Student: The target is the energy transducer TonB from Sporocytophaga, possibly just one domain of it, and the binder is a 63-residue minibinder.
Target sequence: MFRFILLFILILPVKTFGQNYKAAESSADSIIPATFKGDLQKFLVKTLKYPPEAVKEGIQGKVVVAFSVDTNGVISNPRVEKSVHESLDNEALRLIRLMPPWNPATQNGKTVMSEKSFPVIFRVTEK
Starting binder: SRRWALKAKRLDGKIVFILVEELDGDEEYDEEIDEFLEEAIDEFEEAFEESEEDEYEYYREVA

Predicted starting complex, target first:
């Protein structure tokens, strides 16, 4: 099973040679994600509110909102990626508008643009 | 690891729940995880109905 993987790696000699001198700088292509400054979970629960009109009408579901974080940590392009209803969509977008700047994502020690996504489930139950 | 937070509140004679999850841009949306979260909401609803609290916050990491 791993025998074929080893043959594939051996066919790529450029990686073996090129890593001798600059391996520590050869990119971890992985991105360290953007992070919220402070307690994100507390911010989310304290900020999100079930719209009263949606409670009255029994409107519920899952909204997915997303945004970009630029190299300065500034939020841009707030958007609804999965819509349920205008009232819930607007509440989820309001959450994003109230966020302070984030710590930007980094790759190879440099800030990079990144994306964040927040699925928000709204559920209302009769007593 | 995935992180989520849940808020429950009594409003207009009803119980409302908001559950929010943080995803990085490269994480895939997974319907099986959504079903798990819905079951967690059901368990939380039962506990909240027995409480006298008007509002409750809960934090849980999804496996």
């Amino acid at each position: 099973m791993f025998r074929f993987i080893l043959l594939f790696i051996l066919i790529l000699p450029v990686k073996t040679f090129g890593q001798n001198y600059k391996a520590a700088e050869s990119s971890a292509d992985s991105i360290i994600p953007a992070t919220f400054k402070g307690d994100l979970q507390k911010f989310l629960v304290k900020t999100l509110k079930y719209p009263p009109e949606a409670v009255k009408e029994g409107i519920q579901g899952k909204v997915v909102v997303a945004f970009s974080v630029d190299t300065n940590g500034v939020i841009s392009n707030p958007r609804v990626e999965k819509s349920v209803h205008e009232s819930l969509d607007n509440e989820a977008l309001r959450l994003i508008r109230l966020m302070p700047p984030w710590n930007p994502a980094t790759q190879n020690g440099k800030t990079v643009m990144s994306e964040k996504s927040f699925p928000v489930i709204f559920r209302v139950t009769e007593k | 690891s995935r992180r989520w937070a849940l808020k429950a509140k009594r409003l207009d004679g009803k119980i409302v729940f908001i559950l929010v999850e943080e995803l990085d841009g490269d994480e895939e949306y997974d319907e099986e995880i959504d079903e798990f979260l819905e079951e967690a909401i059901d368990e939380f609803e039962e506990a909240f109905e027995e409480s006298e609290e008007d509002e409750y916050e809960y934090y849980r990491e999804v496996a």
Where do the two meet?

Tutor: Mainly along a strand. Binder strand 2 and the loop after it run beside target residues Ser117 to Thr125, pairing backbone to backbone. Binder Val16, Ile18 and Val20 turn nonpolar side chains toward the target's Leu44, Leu48, Tyr50, Val55 and Phe122. Binder helix 1 brings acids near the target's Lys62 and Arg123, while strands 1 and 3 touch Gln41 and Val45. All of this, structures and binding outcomes alike, comes from computer models; no experiment has checked it.

Student: The first design is F17D/E49I, in strand 2 and helix 1. Does it retain, exceed or fall short of the incumbent's binding?

Tutor: It falls far short, by prediction. In the incumbent, Phe17 pairs its backbone with target Arg123, and Glu49 only grazes Lys127. The variant gives no trustworthy pose, so its new contacts can't be read. Putting a charge where a large nonpolar side chain sat may be the trouble, but the two swaps aren't separated. The starting binder remains the incumbent.

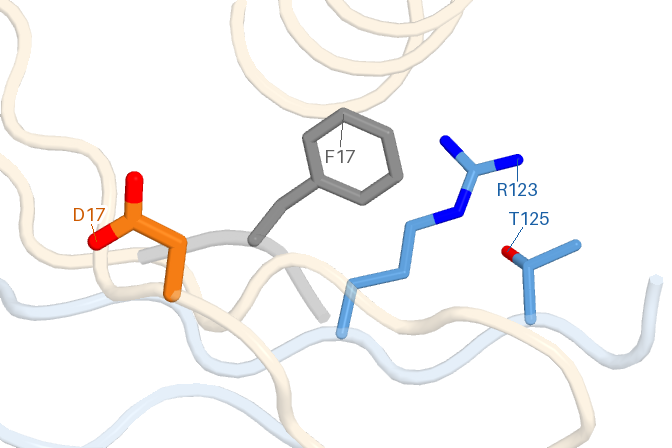
Close-up of F17D laid onto the earlier design's pose, with the old side chain gray, the new one orange, and target Arg123 and Thr125 blue. Each close-up shows one of several predicted models, with close polar atoms joined by dashes; the text follows the consensus of the predictions, so the two can differ.

Student: Next, K14N/E57L, in strands 2 and 3. Does it sacrifice binding strength?

Tutor: No, predicted strength is preserved. Lys14's side chain hydrogen-bonds to the backbone of target Val55 and lies against Val124 and Glu126. Asn14 still touches Val55 and Val124 but loses the hydrogen bond. Position 57 rests on Val45 either way. Perhaps the remaining contacts suffice, though a paired design could hide opposing effects. The incumbent is unchanged.

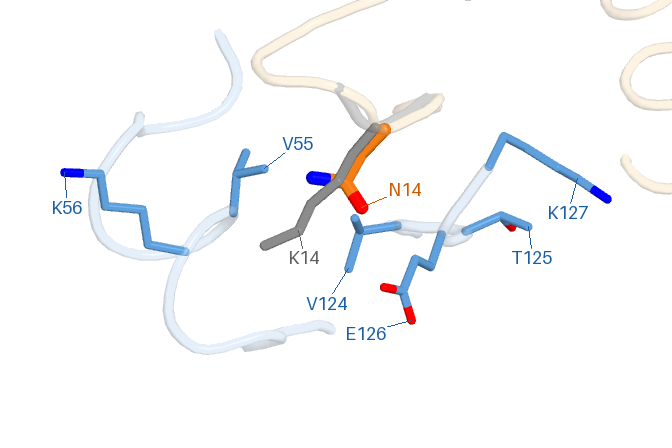
Close-up of K14N beside target residues Val55, Lys56, Val124 and Glu126.

Student: Should L11F, in strand 1, go into the affinity-maturation round?

Tutor: Optional; modelled binding seems unaffected. Leu11 sits against target Val55, and Phe11 touches both Val55 and Pro52. Elsewhere, binder Tyr58 picks up target Leu10. One nonpolar side chain replaces another, which may be why little changes. The incumbent stays.

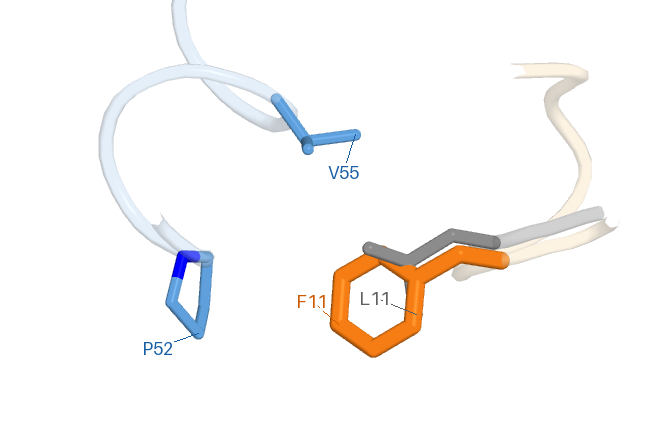
Close-up of L11F near target Pro52 and Val55.

Student: In which direction does D42W, in helix 1, shift affinity?

Tutor: Neither; affinity is predicted to stay about the same. Asp42 forms a salt bridge with target Arg123, whereas Trp42 settles on nothing in the target. Lys14 also loses its contact with Glu126. Binder Glu38 and Glu45 can pair with Arg123 too, so one acid fewer may matter little. The incumbent stays.

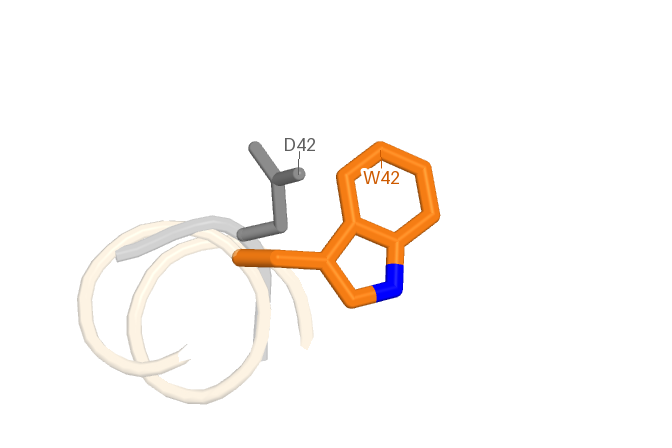
Close-up of D42W, with no target residue close enough to be drawn.

Student: Now E21G, in the loop after strand 2. Does it bind more tightly than the incumbent?

Tutor: Yes, it is predicted to bind more tightly. Glu21 pairs its backbone with target Pro119 and also lays its side chain there; Gly21 keeps only the backbone pairing. Tyr29's hydrogen bond to Lys62 and Glu45's contact with Thr125 disappear as well. Those losses don't explain a gain. Glycine's flexibility may simply suit the loop. E21G is carried forward as the new incumbent.

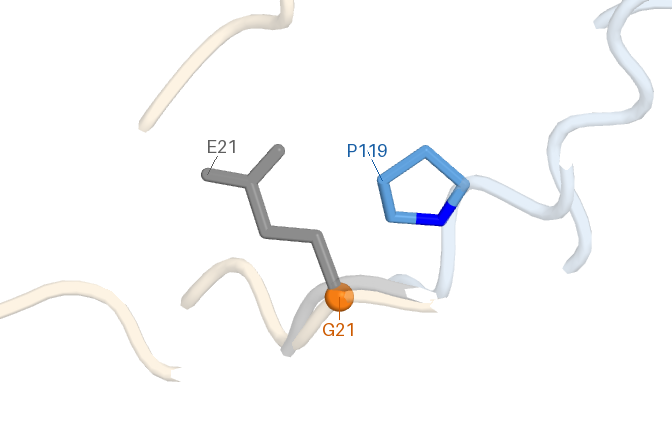
Close-up of E21G at target Pro119.

Student: On that background, does Y29L, in helix 1, disrupt association with the target?

Tutor: No, association is predicted to be unaffected. Tyr29 touches target Lys62, Pro119 and Ile121, while Leu29 holds no lasting contact. The aromatic ring's contacts there seem to contribute little. The E21G design remains the incumbent.

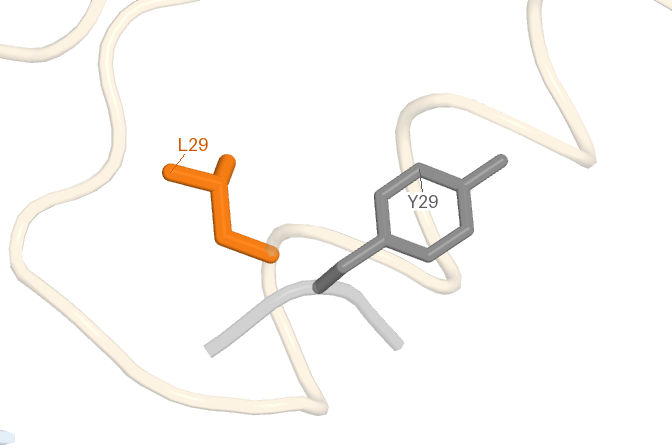
Close-up of Y29L, with no target residue close enough to be drawn.

Student: E22V/E38Y changes the loop and helix 1. Does it retain, exceed or fall short of the incumbent's binding?

Tutor: It retains it, by prediction. Glu22 contacts target Leu40 and Phe118 and forms a salt bridge with Lys116; Val22 only just reaches Leu40, Gln41 and Leu44. Glu38 gives up its salt bridge with Arg123, and Tyr38 rests on Ile121 instead. Leu23 loses its backbone pairing with Ser117, but Gly25 bonds to Lys116, Tyr29 to Lys62, and Glu31 forms a salt bridge with Lys82. Those new polar contacts may offset the losses. The incumbent stays.

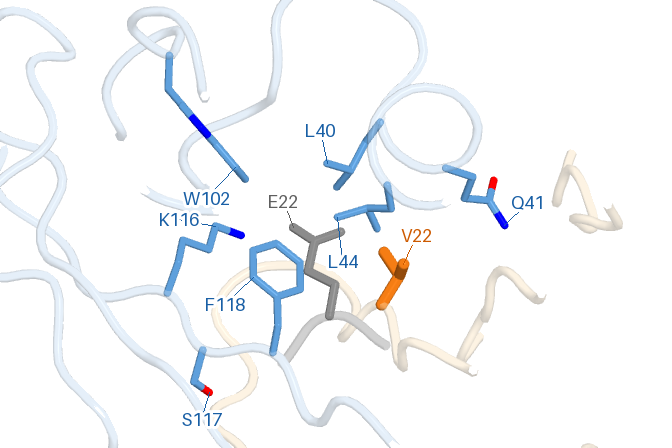
Close-up of E22V near target Leu40, Leu44, Lys116 and Phe118.

Student: Does V20L/E57K, in strands 2 and 3, sacrifice binding strength?

Tutor: Yes, and the predicted loss is large. Leu20 keeps Val20's contacts with target Leu44, Leu48 and Val120 and adds Val45. Glu57 has a salt bridge with Lys46; Lys57 loses it, though it still touches Val45. Setting a positive charge near Lys46 may repel, but the larger side chain at 20 can't be cleared. The incumbent stays.

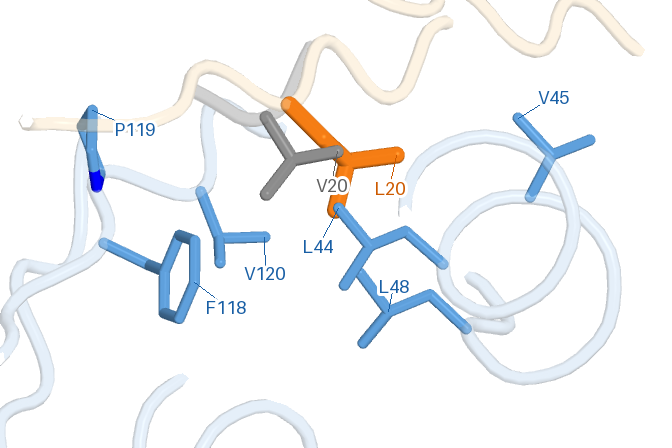
Close-up of V20L among target residues Leu44, Val45, Leu48 and Val120.

Student: Should G21E/L23W, both in the loop, go into the affinity-maturation round?

Tutor: No; it seems to undermine binding, according to the models. Glu21, the original residue, keeps the backbone pairing with target Pro119. Leu23 pairs its backbone with Ser117 and touches Pro119; Trp23 merely rests on Ser117. Ala5 loses Gln41, while Lys14 gains a hydrogen bond to Lys56's backbone. Tryptophan's bulk may disturb the loop, but restoring Glu21 could contribute too. The incumbent stays.

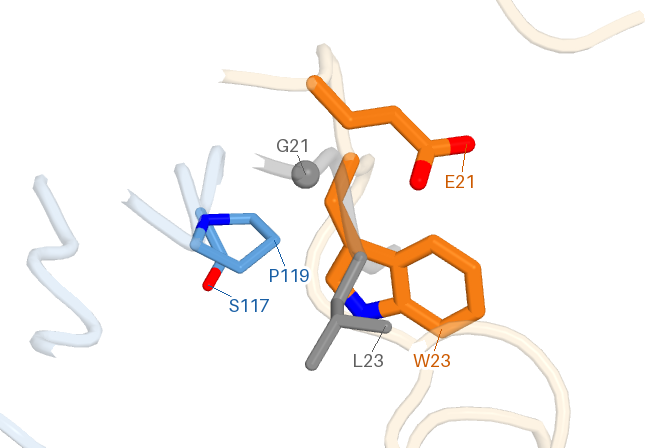
Close-up of L23W and G21E near target Ser117 and Pro119.

Student: In which direction does E22W shift affinity?

Tutor: Downward; affinity is expected to drop. Trp22 touches target Leu40, Gln41, Leu44 and Phe118, more than Glu22 does, but the salt bridge with Lys116 goes, as does Leu23's backbone pairing with Ser117. Val22 came with both of those losses at no predicted cost, alongside E38Y, so tryptophan's size is a likelier suspect. The incumbent stays.

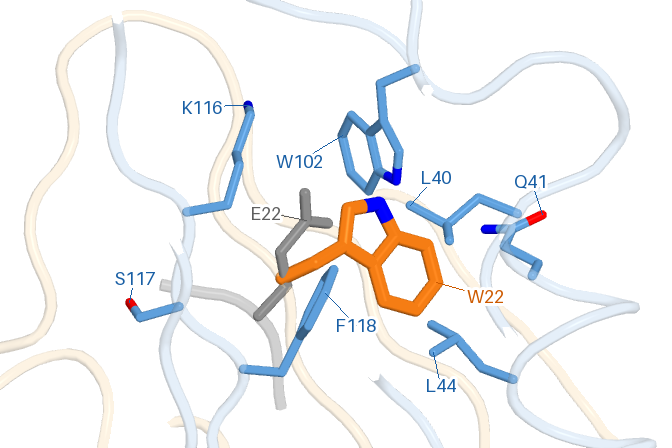
Close-up of E22W near target Leu40, Gln41, Leu44 and Phe118.

Student: And L23M, in the same loop: does it bind more tightly than the incumbent?

Tutor: No, predicted binding is essentially unchanged. Met23 keeps contact with target Pro119 and adds Val64, but the backbone pairing with Ser117 is lost. Leucine and methionine are both nonpolar and similar in size, which may explain the tie. The incumbent stays.

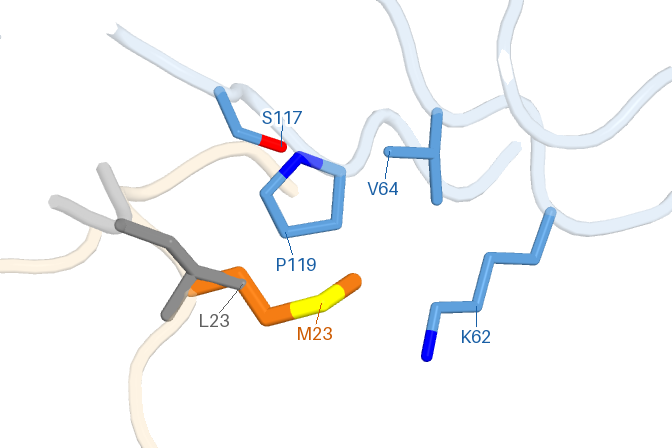
Close-up of L23M near target Val64, Ser117 and Pro119.

Student: Does E38L, in helix 1, disrupt association?

Tutor: Yes, the models expect association to be disrupted. Glu38's salt bridge with target Arg123 gives way to Leu38 resting on Ile121. The lost charge pair is an obvious suspect, yet Tyr38 lost it too, alongside E22V, without a predicted penalty. The contacts don't settle it. The incumbent stays.

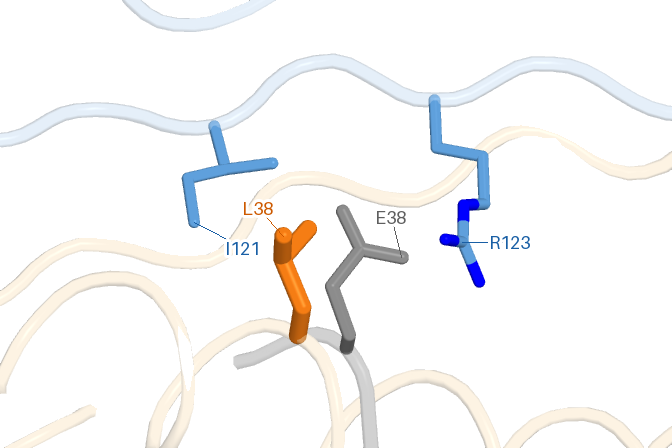
Close-up of E38L near target Ile121 and Arg123.

Student: I18W is in the middle of strand 2. Does it retain, exceed or fall short of the incumbent's binding?

Tutor: It falls far short, by prediction. Trp18 touches the same target residues as Ile18: Leu48, Lys49, Tyr50 and Phe122. What vanishes is nearby, where Lys7's side chain loses its hydrogen bonds to the backbone of Val45 and Leu48. Tryptophan may be too large here and push its surroundings aside. The incumbent stays.

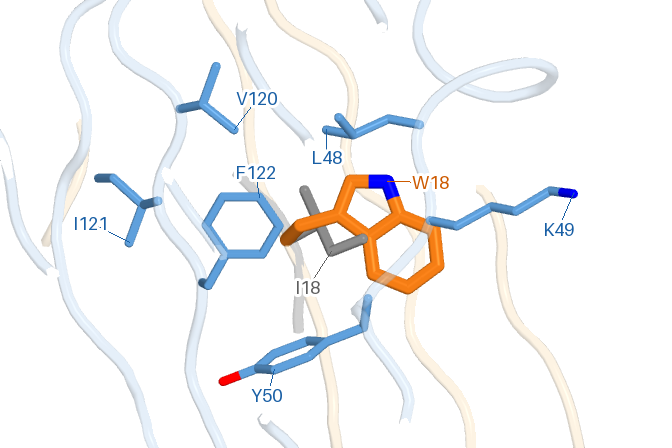
Close-up of I18W among target residues Leu48, Lys49, Tyr50 and Phe122.

Student: Does L6M/D34L, in strand 1 and helix 1, sacrifice binding strength?

Tutor: Yes, some strength is predicted to be lost. Position 6 only brushes target Val45 before and after. Asp34 loses its salt bridge with Lys62, and Leu34 rests on Pro119. The whole pose shifts: Arg3 meets Leu40, Tyr29 meets target Phe17 and Phe36 meets Pro13, while Glu38 loses Arg123. Removing a negative charge beside Lys62 may hurt, though the swaps aren't separated. The incumbent stays.

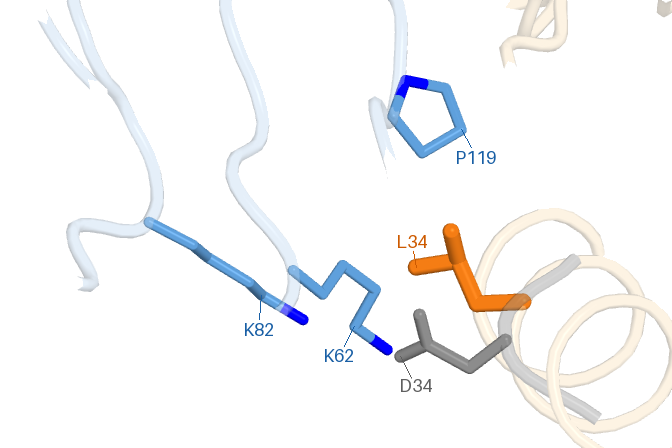
Close-up of D34L near target Lys62, Lys82 and Pro119.

Student: Should A5S/E38A, in strand 1 and helix 1, go into the affinity-maturation round?

Tutor: Optional; binding seems unaffected in the models. Ala5 sits on target Gln41, while Ser5 makes only faint contact with Gln41 and Val45. Ala38 reaches nothing, so the salt bridge with Arg123 is gone again without a net penalty. That charge pair may be dispensable, unless A5S compensates. The incumbent stays.

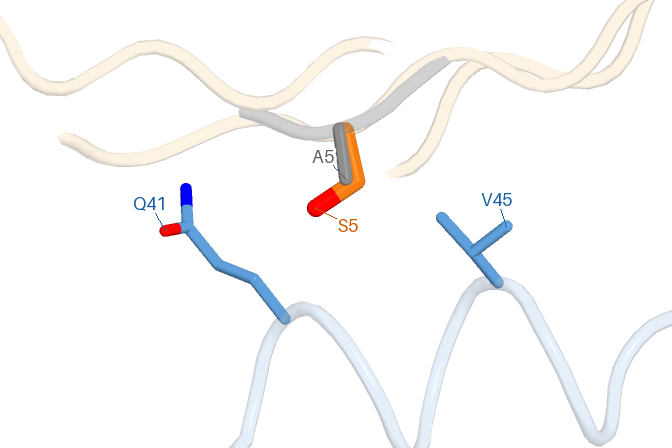
Close-up of A5S near target Gln41 and Val45.

Student: I18Y/Y59M changes strands 2 and 3. In which direction does it shift affinity?

Tutor: Downward, and by a large predicted margin. Ile18 has its four target neighbours, and Tyr59 lies against Gln41 and Val45. The variant yields no dependable pose, so the replacements can't be read. Another bulky aromatic at 18 may be the problem, as with Trp18, but Y59M could share the blame. The incumbent stays.

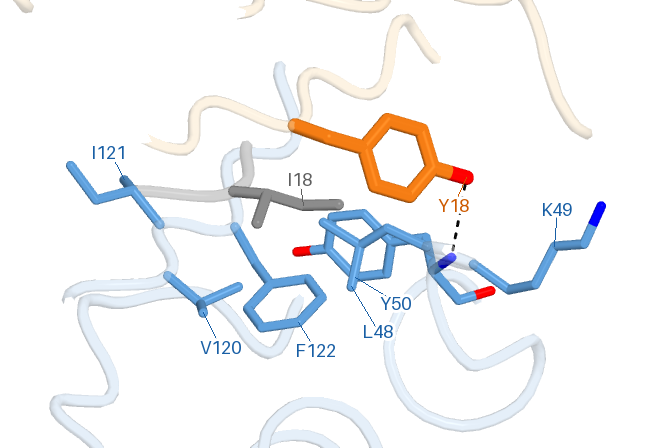
Close-up of I18Y near target Leu48, Lys49, Tyr50 and Phe122.

Student: K14R/I18M changes two strand 2 positions. Does it bind more tightly than the incumbent?

Tutor: Yes, it is predicted to bind more tightly. Arg14 keeps the hydrogen bond to target Val55's backbone and the contact with Val124, losing only Glu126. Met18 touches the same four residues as Ile18. Ala5 gains Val45, and Leu23 gains Leu40 and Trp102; Val20 loses Leu48 and Val120, and Glu22 loses Leu40. Flexible, nonpolar methionine may fit where large aromatics didn't, but neither swap can claim the credit. Both join E21G in the new incumbent.

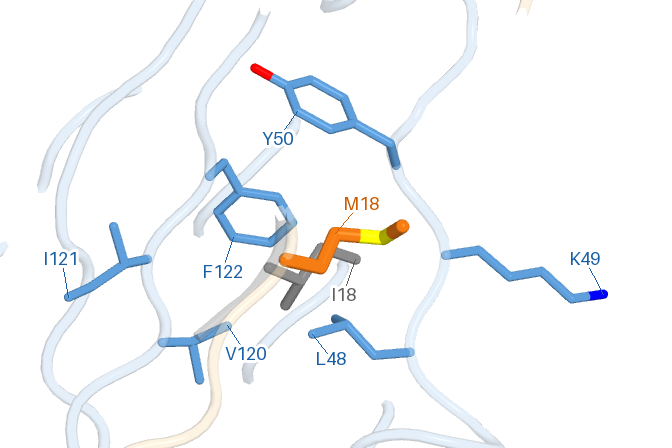
Close-up of I18M among target residues Leu48, Lys49, Tyr50 and Phe122.

Student: Does R14K/Y59D, in strands 2 and 3, disrupt association?

Tutor: Yes, severe disruption is predicted. Lys14 keeps the Val55 hydrogen bond and regains Glu126. Tyr59 rests on target Lys42 and Val45, but Asp59 scarcely reaches Gln41. The pose shifts, costing Gly21's pairing with Pro119 and Leu23's contact with Leu40. Lys14 served earlier incumbents, so swapping an aromatic for a small charged residue at 59 is the likelier cause, though unproven. The incumbent stays.

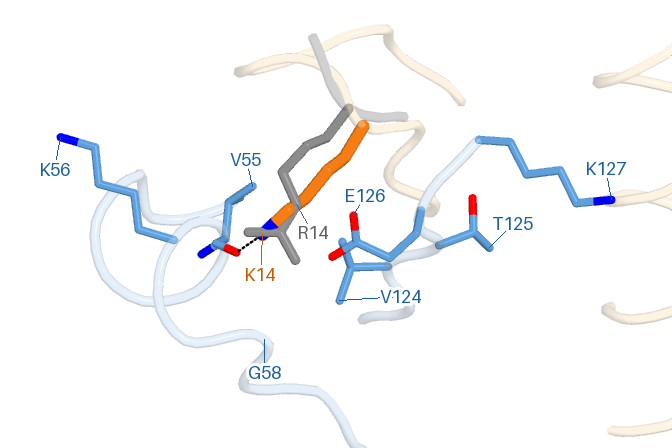
Close-up of R14K near target Val55, Val124 and Glu126.

Student: So which design finishes best?

Tutor: The one carrying K14R, I18M and E21G, predicted to be far better than the start.
Final binder: SRRWALKAKRLDGRIVFMLVGELDGDEEYDEEIDEFLEEAIDEFEEAFEESEEDEYEYYREVA

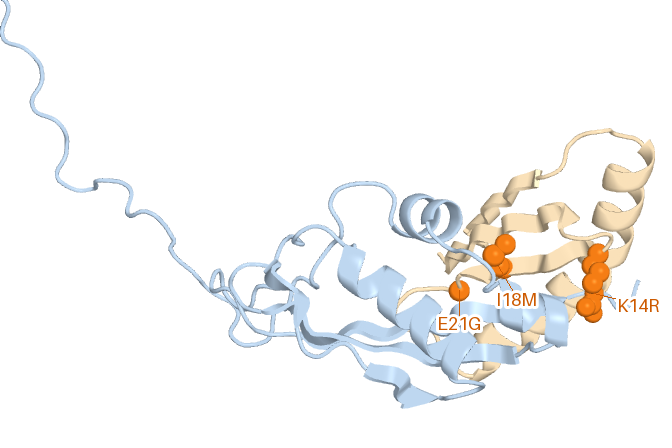
The whole final complex, target pale blue and binder pale orange, with the side chains that differ from the start shown as orange spheres.

Student: What does this target want from a binder?

Tutor: The predictions favor a strand lying along target residues Pro119 to Thr125, with compact or flexible nonpolar side chains facing the target. At 18, Ile and Met serve; Trp does badly alone, and Tyr does badly in a pair. Val20 and Phe17 are worth keeping, since both designs that changed them fell far behind, though each carried a second swap.

At 14, a long positive side chain can reach Val55's backbone, although Asn was tolerated beside E57L. In the loop, glycine at 21 has the clearest support, as a lone swap. Leu or Met suits 23, and Trp at 22 is best avoided.

Around the edge, acids suit the target's lysines: Asp34 near Lys62 and Glu57 near Lys46, where Leu was tolerated but Lys came with a large loss. Both hints come from paired swaps. Glu38 is a safe choice opposite Arg123, but not clearly essential: Leu hurt, while Ala and Tyr passed in pairs. Keep Tyr59, whose two replacements both came in failing pairs. Positions 11, 29 and 42 look forgiving, so they offer little to gain from the swaps seen here.